# Side-chain replacements in an antibody Fv against an actinomycete acetyltransferase

The site on this actinomycete acetyltransferase posed a mixed chemical problem. Its helices and loops placed charged side chains beside hydrophobic ones, so a binder had to cover the nonpolar surface while finding partners for the charges. All structures and changes in binding described here were computed, and none was measured.

Target sequence: MADELSGIRILRRRLEEMDAVMLYRLLWMRSRVFNGEQHATDDDLDGRDLEPSSSLMWAQRDGLPIASLRLLDEDGTTVIGRLVTEPEYRGRGIAGALLRDVLDVTEGPLVLHAQAHLADWYARFGFIVDGPEFMEAGIPHVPMRMTR

Starting Fv: VH: EVQLQESGPSLVKPSQTLSLTCSVTGDSVTDNLWSWIRKFPGNKLEYMGYIVYPGNTGYHPSLKSRISITRDTSKNQYYLQLNSVTTEDTATYYCARNILDYWGQGTSVTVSS VL: DIVLTQSPATLSVTPGDSVSLSCRASQSVSSLLHWYQQKSHESPRLLIKYASTLESGIPSRFSGSGSGTDFTLSINSVETEDFGMYFCQQNYLPPWTFGGGTKLEIK

Co-folded model of the target and the binder:
Amino acid sequence: MADELSGIRILRRRLEEMDAVMLYRLLWMRSRVFNGEQHATDDDLDGRDLEPSSSLMWAQRDGLPIASLRLLDEDGTTVIGRLVTEPEYRGRGIAGALLRDVLDVTEGPLVLHAQAHLADWYARFGFIVDGPEFMEAGIPHVPMRMTR
Amino acid sequence: EVQLQESGPSLVKPSQTLSLTCSVTGDSVTDNLWSWIRKFPGNKLEYMGYIVYPGNTGYHPSLKSRISITRDTSKNQYYLQLNSVTTEDTATYYCARNILDYWGQGTSVTVSS
Amino acid sequence: DIVLTQSPATLSVTPGDSVSLSCRASQSVSSLLHWYQQKSHESPRLLIKYASTLESGIPSRFSGSGSGTDFTLSINSVETEDFGMYFCQQNYLPPWTFGGGTKLEIK
Repeated sequence: MADELSGIRILRRRLEEMDAVMLYRLLWMRSRVFNGEQHATDDDLDGRDLEPSSSLMWAQRDGLPIASLRLLDEDGTTVIGRLVTEPEYRGRGIAGALLRDVLDVTEGPLVLHAQAHLADWYARFGFIVDGPEFMEAGIPHVPMRMTR
Repeated sequence: EVQLQESGPSLVKPSQTLSLTCSVTGDSVTDNLWSWIRKFPGNKLEYMGYIVYPGNTGYHPSLKSRISITRDTSKNQYYLQLNSVTTEDTATYYCARNILDYWGQGTSVTVSS
Repeated sequence: DIVLTQSPATLSVTPGDSVSLSCRASQSVSSLLHWYQQKSHESPRLLIKYASTLESGIPSRFSGSGSGTDFTLSINSVETEDFGMYFCQQNYLPPWTFGGGTKLEIK
């Protein structure tokens, strides 16, 4: 765990605070994973990255992003979405480190839509299924919530 | 390799507190989801509860008033405490990880006078 | 609470037979249904996760199917080492629950 996270920095920025090249790299990685690899049927760019509460949180190595997620606020509830990890960096605990950092730097309840086969992974962080299964972007999902 | 091992008393008197320890090697108790499960005579399994990363716990509603699951990260152990036991708490107790992909060996506990 | 009903309670077979074990949920659990085997004097062992995914190290004669409320564990050509108890378990909604088990025994 610690050795596999060596040399990794975690950062969080709102879009207007972000270097334009880094923003492009983050969105490119997100699109390659969701639309290119996972064949998600909806556009990755859904307009919500522009919301005033929106921020991206990401892990980087050698100045390049390797994993990221998006944070939105909905009436005091943190909405986590768009969690992606570059294929060659998977299985090293990086996505978990991002999620732990979200829990450490935010307050109040959190919600997300988990791909159904990942629900138990989110449960390891305290998320509990909060509604029926639904299809999103052609992939089965379940809503999950953590109250703290 | 992840390994879990339960330890604690094999005999507890009614009204006392049952205290069990799960020792974990090959993984950290600060990561993942760590569970206690018990098997009653007659091969009935009950999911008792869990502890996860921020220290949050979830308990079976029938046990909520008497169960506590805690951990000690320096020893890499997590614990079950079950208060006010009765003979109905006689069971084999297991610790397990995540979707129960690793189990301990189990420890038999008898609640008797 | 989500109740998991396993049937049959006991299944007597001869080695070489192919069998199916049923687990029915009282409400949908999506694909968050797992199967475990427990032999005498052993701890349970995960066989199938997420209804249909074979756990690493489990023989390919085991398979799982279903989603929602109706799930099946299949064993193609039962071997002598397969006799024992089989449990399904859901972790969709708390409290997380087990089925009552199916005993697979030699005829």

Antibody residues are marked VH or VL and numbered sequentially along each chain, not by an antibody numbering scheme; unmarked residues belong to the target. Each variant was built on, and compared with, the best design up to that point, called the current lead.

## 1. VH Gly58Tyr

VH Gly58, in CDR-H2, had no steady contact with the target. Replacing it with tyrosine was predicted to be severely damaging, and the starting design remained the current lead. The variant could not be placed reliably on the target, and no lost contact explained why.

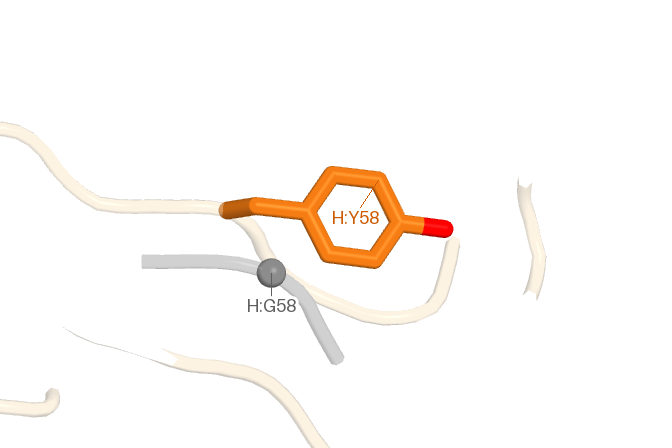
VH Gly58Tyr, with no target residue near enough to draw; close-ups show old side chains in gray, new ones in orange and target residues in blue. The close-ups each come from a single predicted structure, whose polar contacts are dashed; the text goes by what most predictions agree on, which may be fewer bonds.

## 2. VH Tyr53Val, Asn56Gln and Gly58Tyr

All three replacements lay in CDR-H2. VH Tyr53 had rested against Arg100 and Leu103, hydrogen-bonded to Asp104 and made a backbone-to-backbone hydrogen bond with Arg124. VH Asn56 had grazed Met146 and Thr147, and VH Gly58 had no steady partner.

Predicted affinity increased, and all three were carried forward. VH Val53 kept the backbone bond and packed against Arg100, Arg124 and Phe125, while neighboring VH Pro54 traded Met146 for Leu103. VH Gln56 stayed peripheral, and VH Tyr58 had no steady contact. The smaller valine may have seated the loop better, but this variant could not separate the three effects. It did show that VH Tyr58, predicted to be damaging alone, could be accommodated in another context.

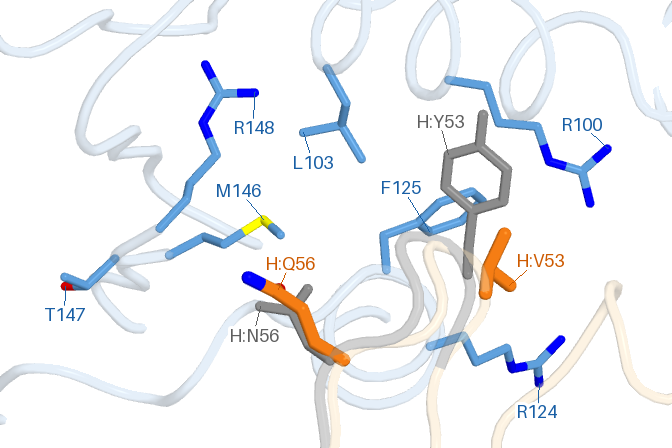
VH Tyr53Val and Asn56Gln with target Arg100, Leu103, Arg124, Phe125 and Met146 to Arg148.

## 3. VL Tyr92Trp

VL Tyr92, in CDR-L3, lay against Val129 and hydrogen-bonded to the backbone of Gly131. With tryptophan there, predicted affinity decreased sharply. No dependable binding pose emerged. Tryptophan is larger and lacks the phenolic hydroxyl, so it probably could not reproduce the fit to this loop.

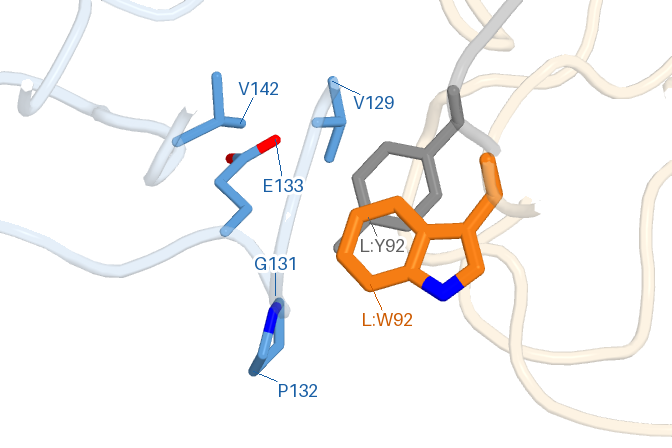
VL Tyr92Trp with target Val129, Gly131, Pro132, Glu133 and Val142.

## 4. VL Ser30Tyr

VL Ser30, in CDR-L1, touched Glu133 and hydrogen-bonded to it. Its replacement by tyrosine was predicted to be strongly damaging, and the binder's placement became uncertain. Both residues carry a hydroxyl, but tyrosine holds it much farther from the backbone, on a ring that may not have fitted.

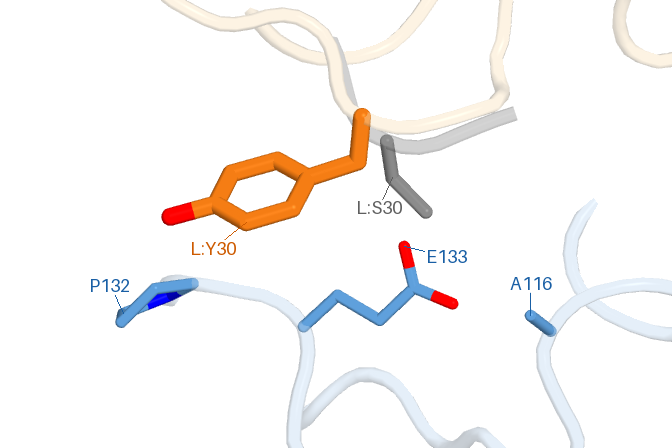
VL Ser30Tyr with target Ala116, Pro132 and Glu133.

## 5. VH Val53Tyr

This replacement restored the original tyrosine in place of VH Val53, which contacted Arg100, Arg124 and Phe125. A large decrease in predicted affinity followed, and valine was retained.

Tyrosine regained Leu103 and the hydrogen bond to Asp104 but lacked the backbone bond to Arg124. VH Val52 also lost Phe125 and Gly126, and VH Pro54 lost Leu103. In this background, the ring apparently secured its own contacts at the expense of the rest of the loop.

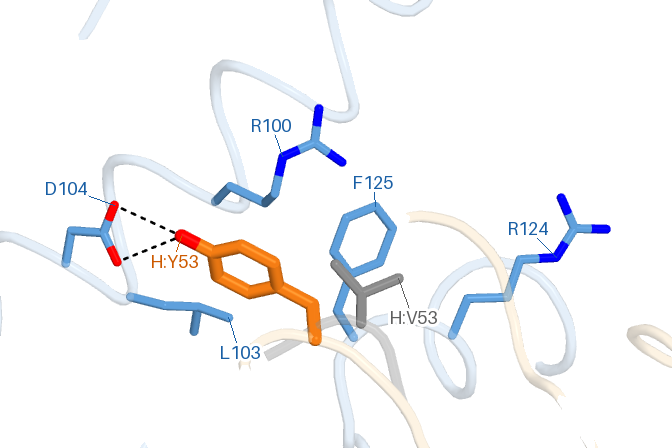
VH Val53Tyr with target Arg100, Leu103, Asp104, Arg124 and Phe125.

## 6. VL Trp96Arg

VL Trp96, in CDR-L3, packed against Ala123. Arginine was predicted to be advantageous, and this variant became the current lead. The new side chain only brushed Asp120 and Ala123, so direct contacts did not account for the gain. A positive charge near the Asp120 carboxylate was a plausible contributor.

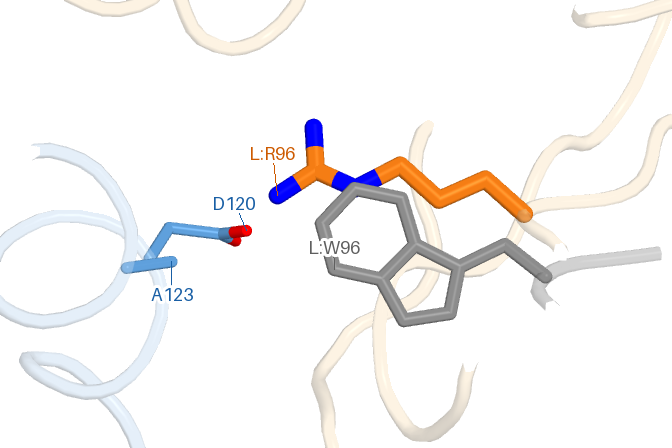
VL Trp96Arg with target Asp120 and Ala123.

## 7. VL Leu32Tyr

VL Leu32, in CDR-L1, covered Ala119. Predicted affinity decreased steeply when it became tyrosine. The ring still reached Ala119, but the binder shifted, separating VH Val53 from Arg100 and breaking the hydrogen bond from VL Asn91 to Asp120. Extra bulk against the helix seemed to have disturbed contacts on both antibody chains.

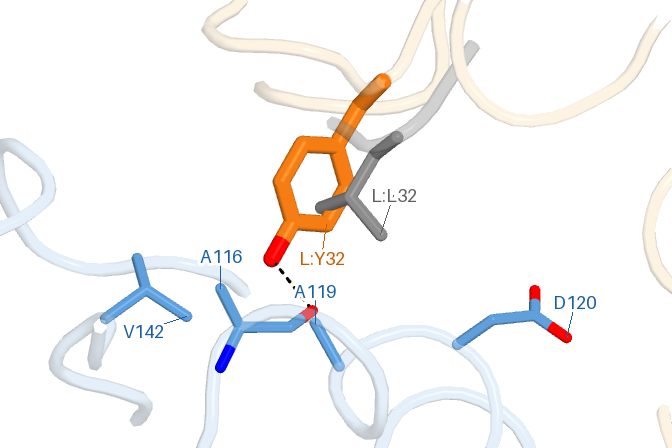
VL Leu32Tyr with target Ala116, Ala119, Asp120 and Val142.

## 8. VH Asp31Gln, Asn32Leu and Tyr58Gln

In CDR-H1, VH Asp31 formed a salt bridge with Arg100, and VH Asn32 hydrogen-bonded to Arg124. In the current lead, VH Tyr58 now lay against Ile128 and hydrogen-bonded to the Gly126 backbone.

Together, the replacements were predicted to be highly damaging, and no reliable complex was obtained. They removed a negative charge, a polar amide and an aromatic ring at once, and any of these losses could have been responsible.

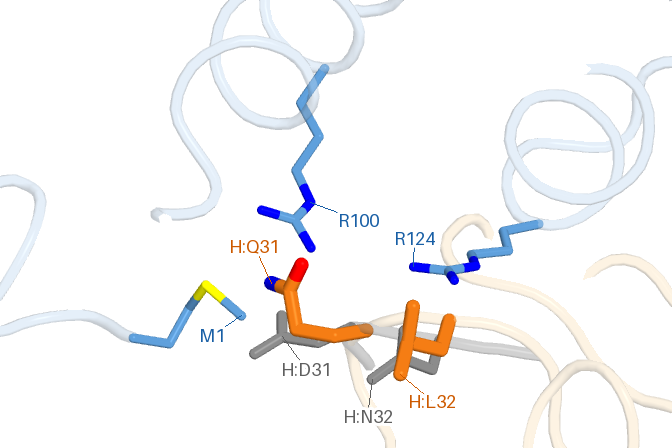
VH Asn32Leu and Asp31Gln, laid onto the earlier design's pose, with target Met1, Arg100 and Arg124.

## 9. VH Asp31Tyr

Here VH Asp31, the salt-bridge partner of Arg100, was replaced alone, by tyrosine. Predicted affinity decreased greatly, and the pose was unresolved. Like glutamine in variant 8, tyrosine is neutral, which suggested that the charge pair mattered, although bulk may also have contributed.

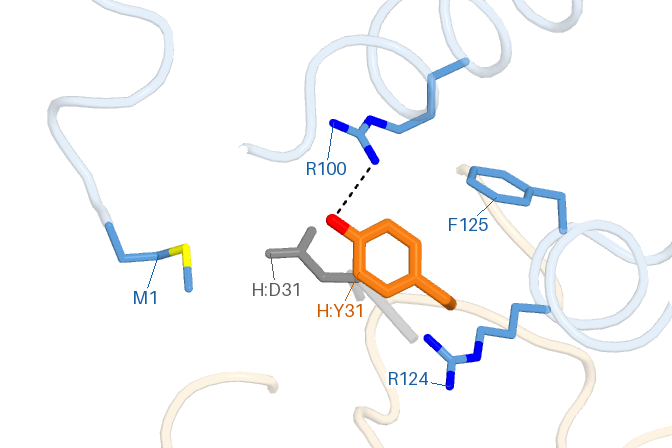
VH Asp31Tyr with target Met1, Arg100, Arg124 and Phe125.

## 10. VH Pro54Leu, VH Ile99Ser and VL Leu32Phe

VH Pro54 contacted Leu103 and Phe125, VH Ile99 in CDR-H3 lay against Asp120, and VL Leu32 covered Ala119. The combination was predicted to be very damaging and gave no trustworthy pose. An aromatic ring at VL 32 echoed variant 7, but losing proline's rigidity or isoleucine's packing could equally have been the cause.

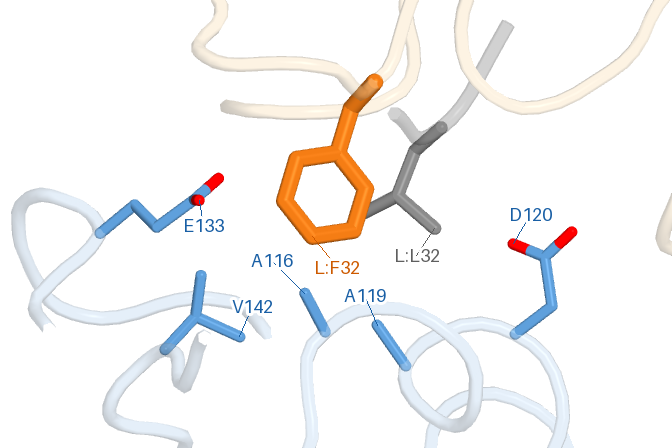
VL Leu32Phe with target Ala116, Ala119, Asp120, Glu133 and Val142.

## 11. VH Val52Ile, Tyr58Glu and Asn98Gly

VH Val52 sat against Arg124, Phe125 and Gly126, and VH Tyr58 engaged Gly126 and Ile128. VH Asn98, in CDR-H3, both packed against Arg124 and hydrogen-bonded to it.

The three replacements brought a major decrease in predicted affinity, with no well-defined binding mode. Crowding by isoleucine, a charge beside Ile128 and the loss of an Arg124 partner were all possible reasons.

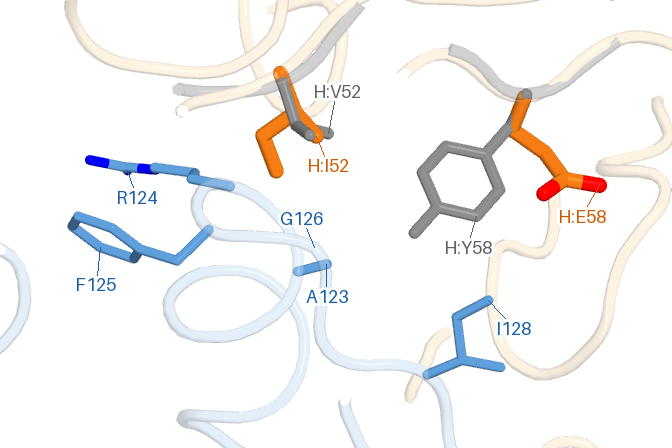
VH Val52Ile and Tyr58Glu, laid onto the earlier design's pose, with target Ala123 to Gly126 and Ile128.

## 12. VH Val52Ala

VH Val52, which spanned Arg124 to Gly126, was shortened to alanine. This was predicted to be severely damaging. Alanine only skimmed Ala123 through Gly126, and VH Asn98 lost its hydrogen bond to Arg124. New hydrogen bonds, from the VH Asp31 backbone to Arg124 and from VL Tyr92 to the Glu133 backbone, did not compensate. Valine's two methyl groups probably supplied important packing.

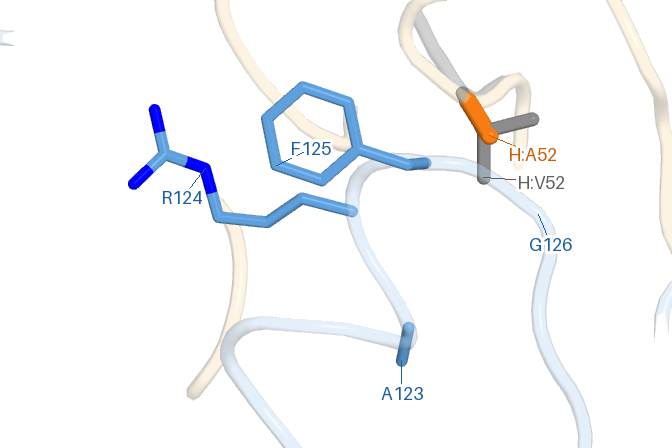
VH Val52Ala with target Ala123, Arg124, Phe125 and Gly126.

## 13. VH Thr30Asp

VH Thr30, in CDR-H1, made only glancing contact with Arg100. With aspartate in its place, predicted affinity decreased drastically, and no credible pose was found. The contacts offered no explanation, but a nearby arginine was evidently not enough to make an added acid favorable.

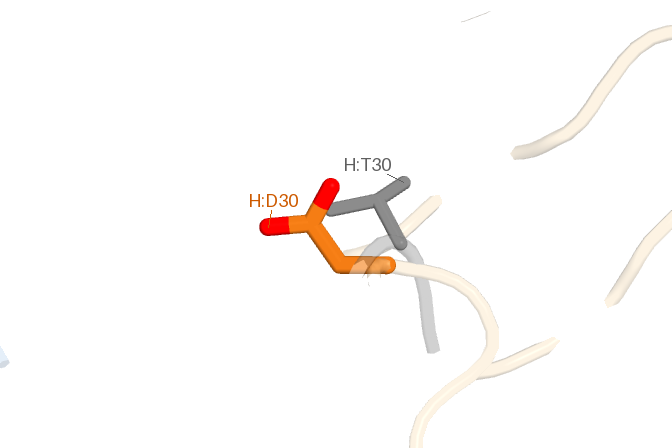
VH Thr30Asp, with no target residue near enough to draw.

## 14. VL Asn91Ser

VL Asn91, in CDR-L3, pressed against Asp120 and hydrogen-bonded to it. Serine was predicted to be advantageous and was carried forward. It kept the hydrogen bond without the packing contact. In this model, Asp120 also formed a salt bridge with VL Arg96 and a hydrogen bond with VL His34, so the smaller side chain may have left room for other partners.

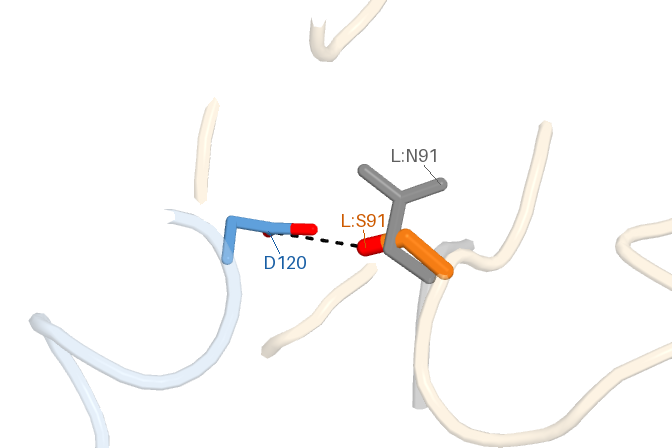
VL Asn91Ser with target Asp120.

## The resulting design

Variant 14 was the best design overall, carrying VH Tyr53Val, Asn56Gln and Gly58Tyr together with VL Asn91Ser and Trp96Arg. Its interface was modelled with confidence, and its predicted affinity was far above that of the starting Fv.

Final Fv: VH: EVQLQESGPSLVKPSQTLSLTCSVTGDSVTDNLWSWIRKFPGNKLEYMGYIVVPGQTYYHPSLKSRISITRDTSKNQYYLQLNSVTTEDTATYYCARNILDYWGQGTSVTVSS VL: DIVLTQSPATLSVTPGDSVSLSCRASQSVSSLLHWYQQKSHESPRLLIKYASTLESGIPSRFSGSGSGTDFTLSINSVETEDFGMYFCQQSYLPPRTFGGGTKLEIK

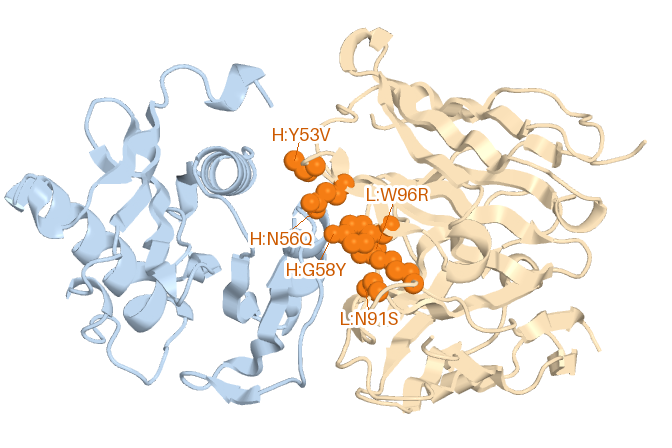
The whole final complex, with the target pale blue, the binder pale orange and side chains that differ from the start as orange spheres.

## What the predictions favored at this site

The favored design gave three charged target residues complementary partners. Arg100 paired with the acidic VH Asp31, and Arg124 with the amides of VH Asn32 and Asn98. Asp120 was met by the small hydroxyl side chain of VL Ser91, by VL His34 and by the positive VL Arg96.

Around them, the predictions favored closely fitting aliphatic residues: VH Val52 and Val53 against Arg124 and Phe125, and VL Leu32 over Ala119. VH Pro54 covered Leu103, Phe125 and Met146. Tyrosines at VL 92 and VH 58 combined packing on Val129 and Ile128, respectively, with hydrogen bonds to the target backbone, although VH Tyr58 was accommodated only alongside the other CDR-H2 replacements.

The predictions argued against tyrosine at VL 30, VL 32, VH 31 and, in the remodelled loop, VH 53. They also disfavored tryptophan at VL 92, alanine at VH 52 and aspartate at VH 30. Overall, they favored matched charges and side chains that filled the available space without displacing neighboring contacts.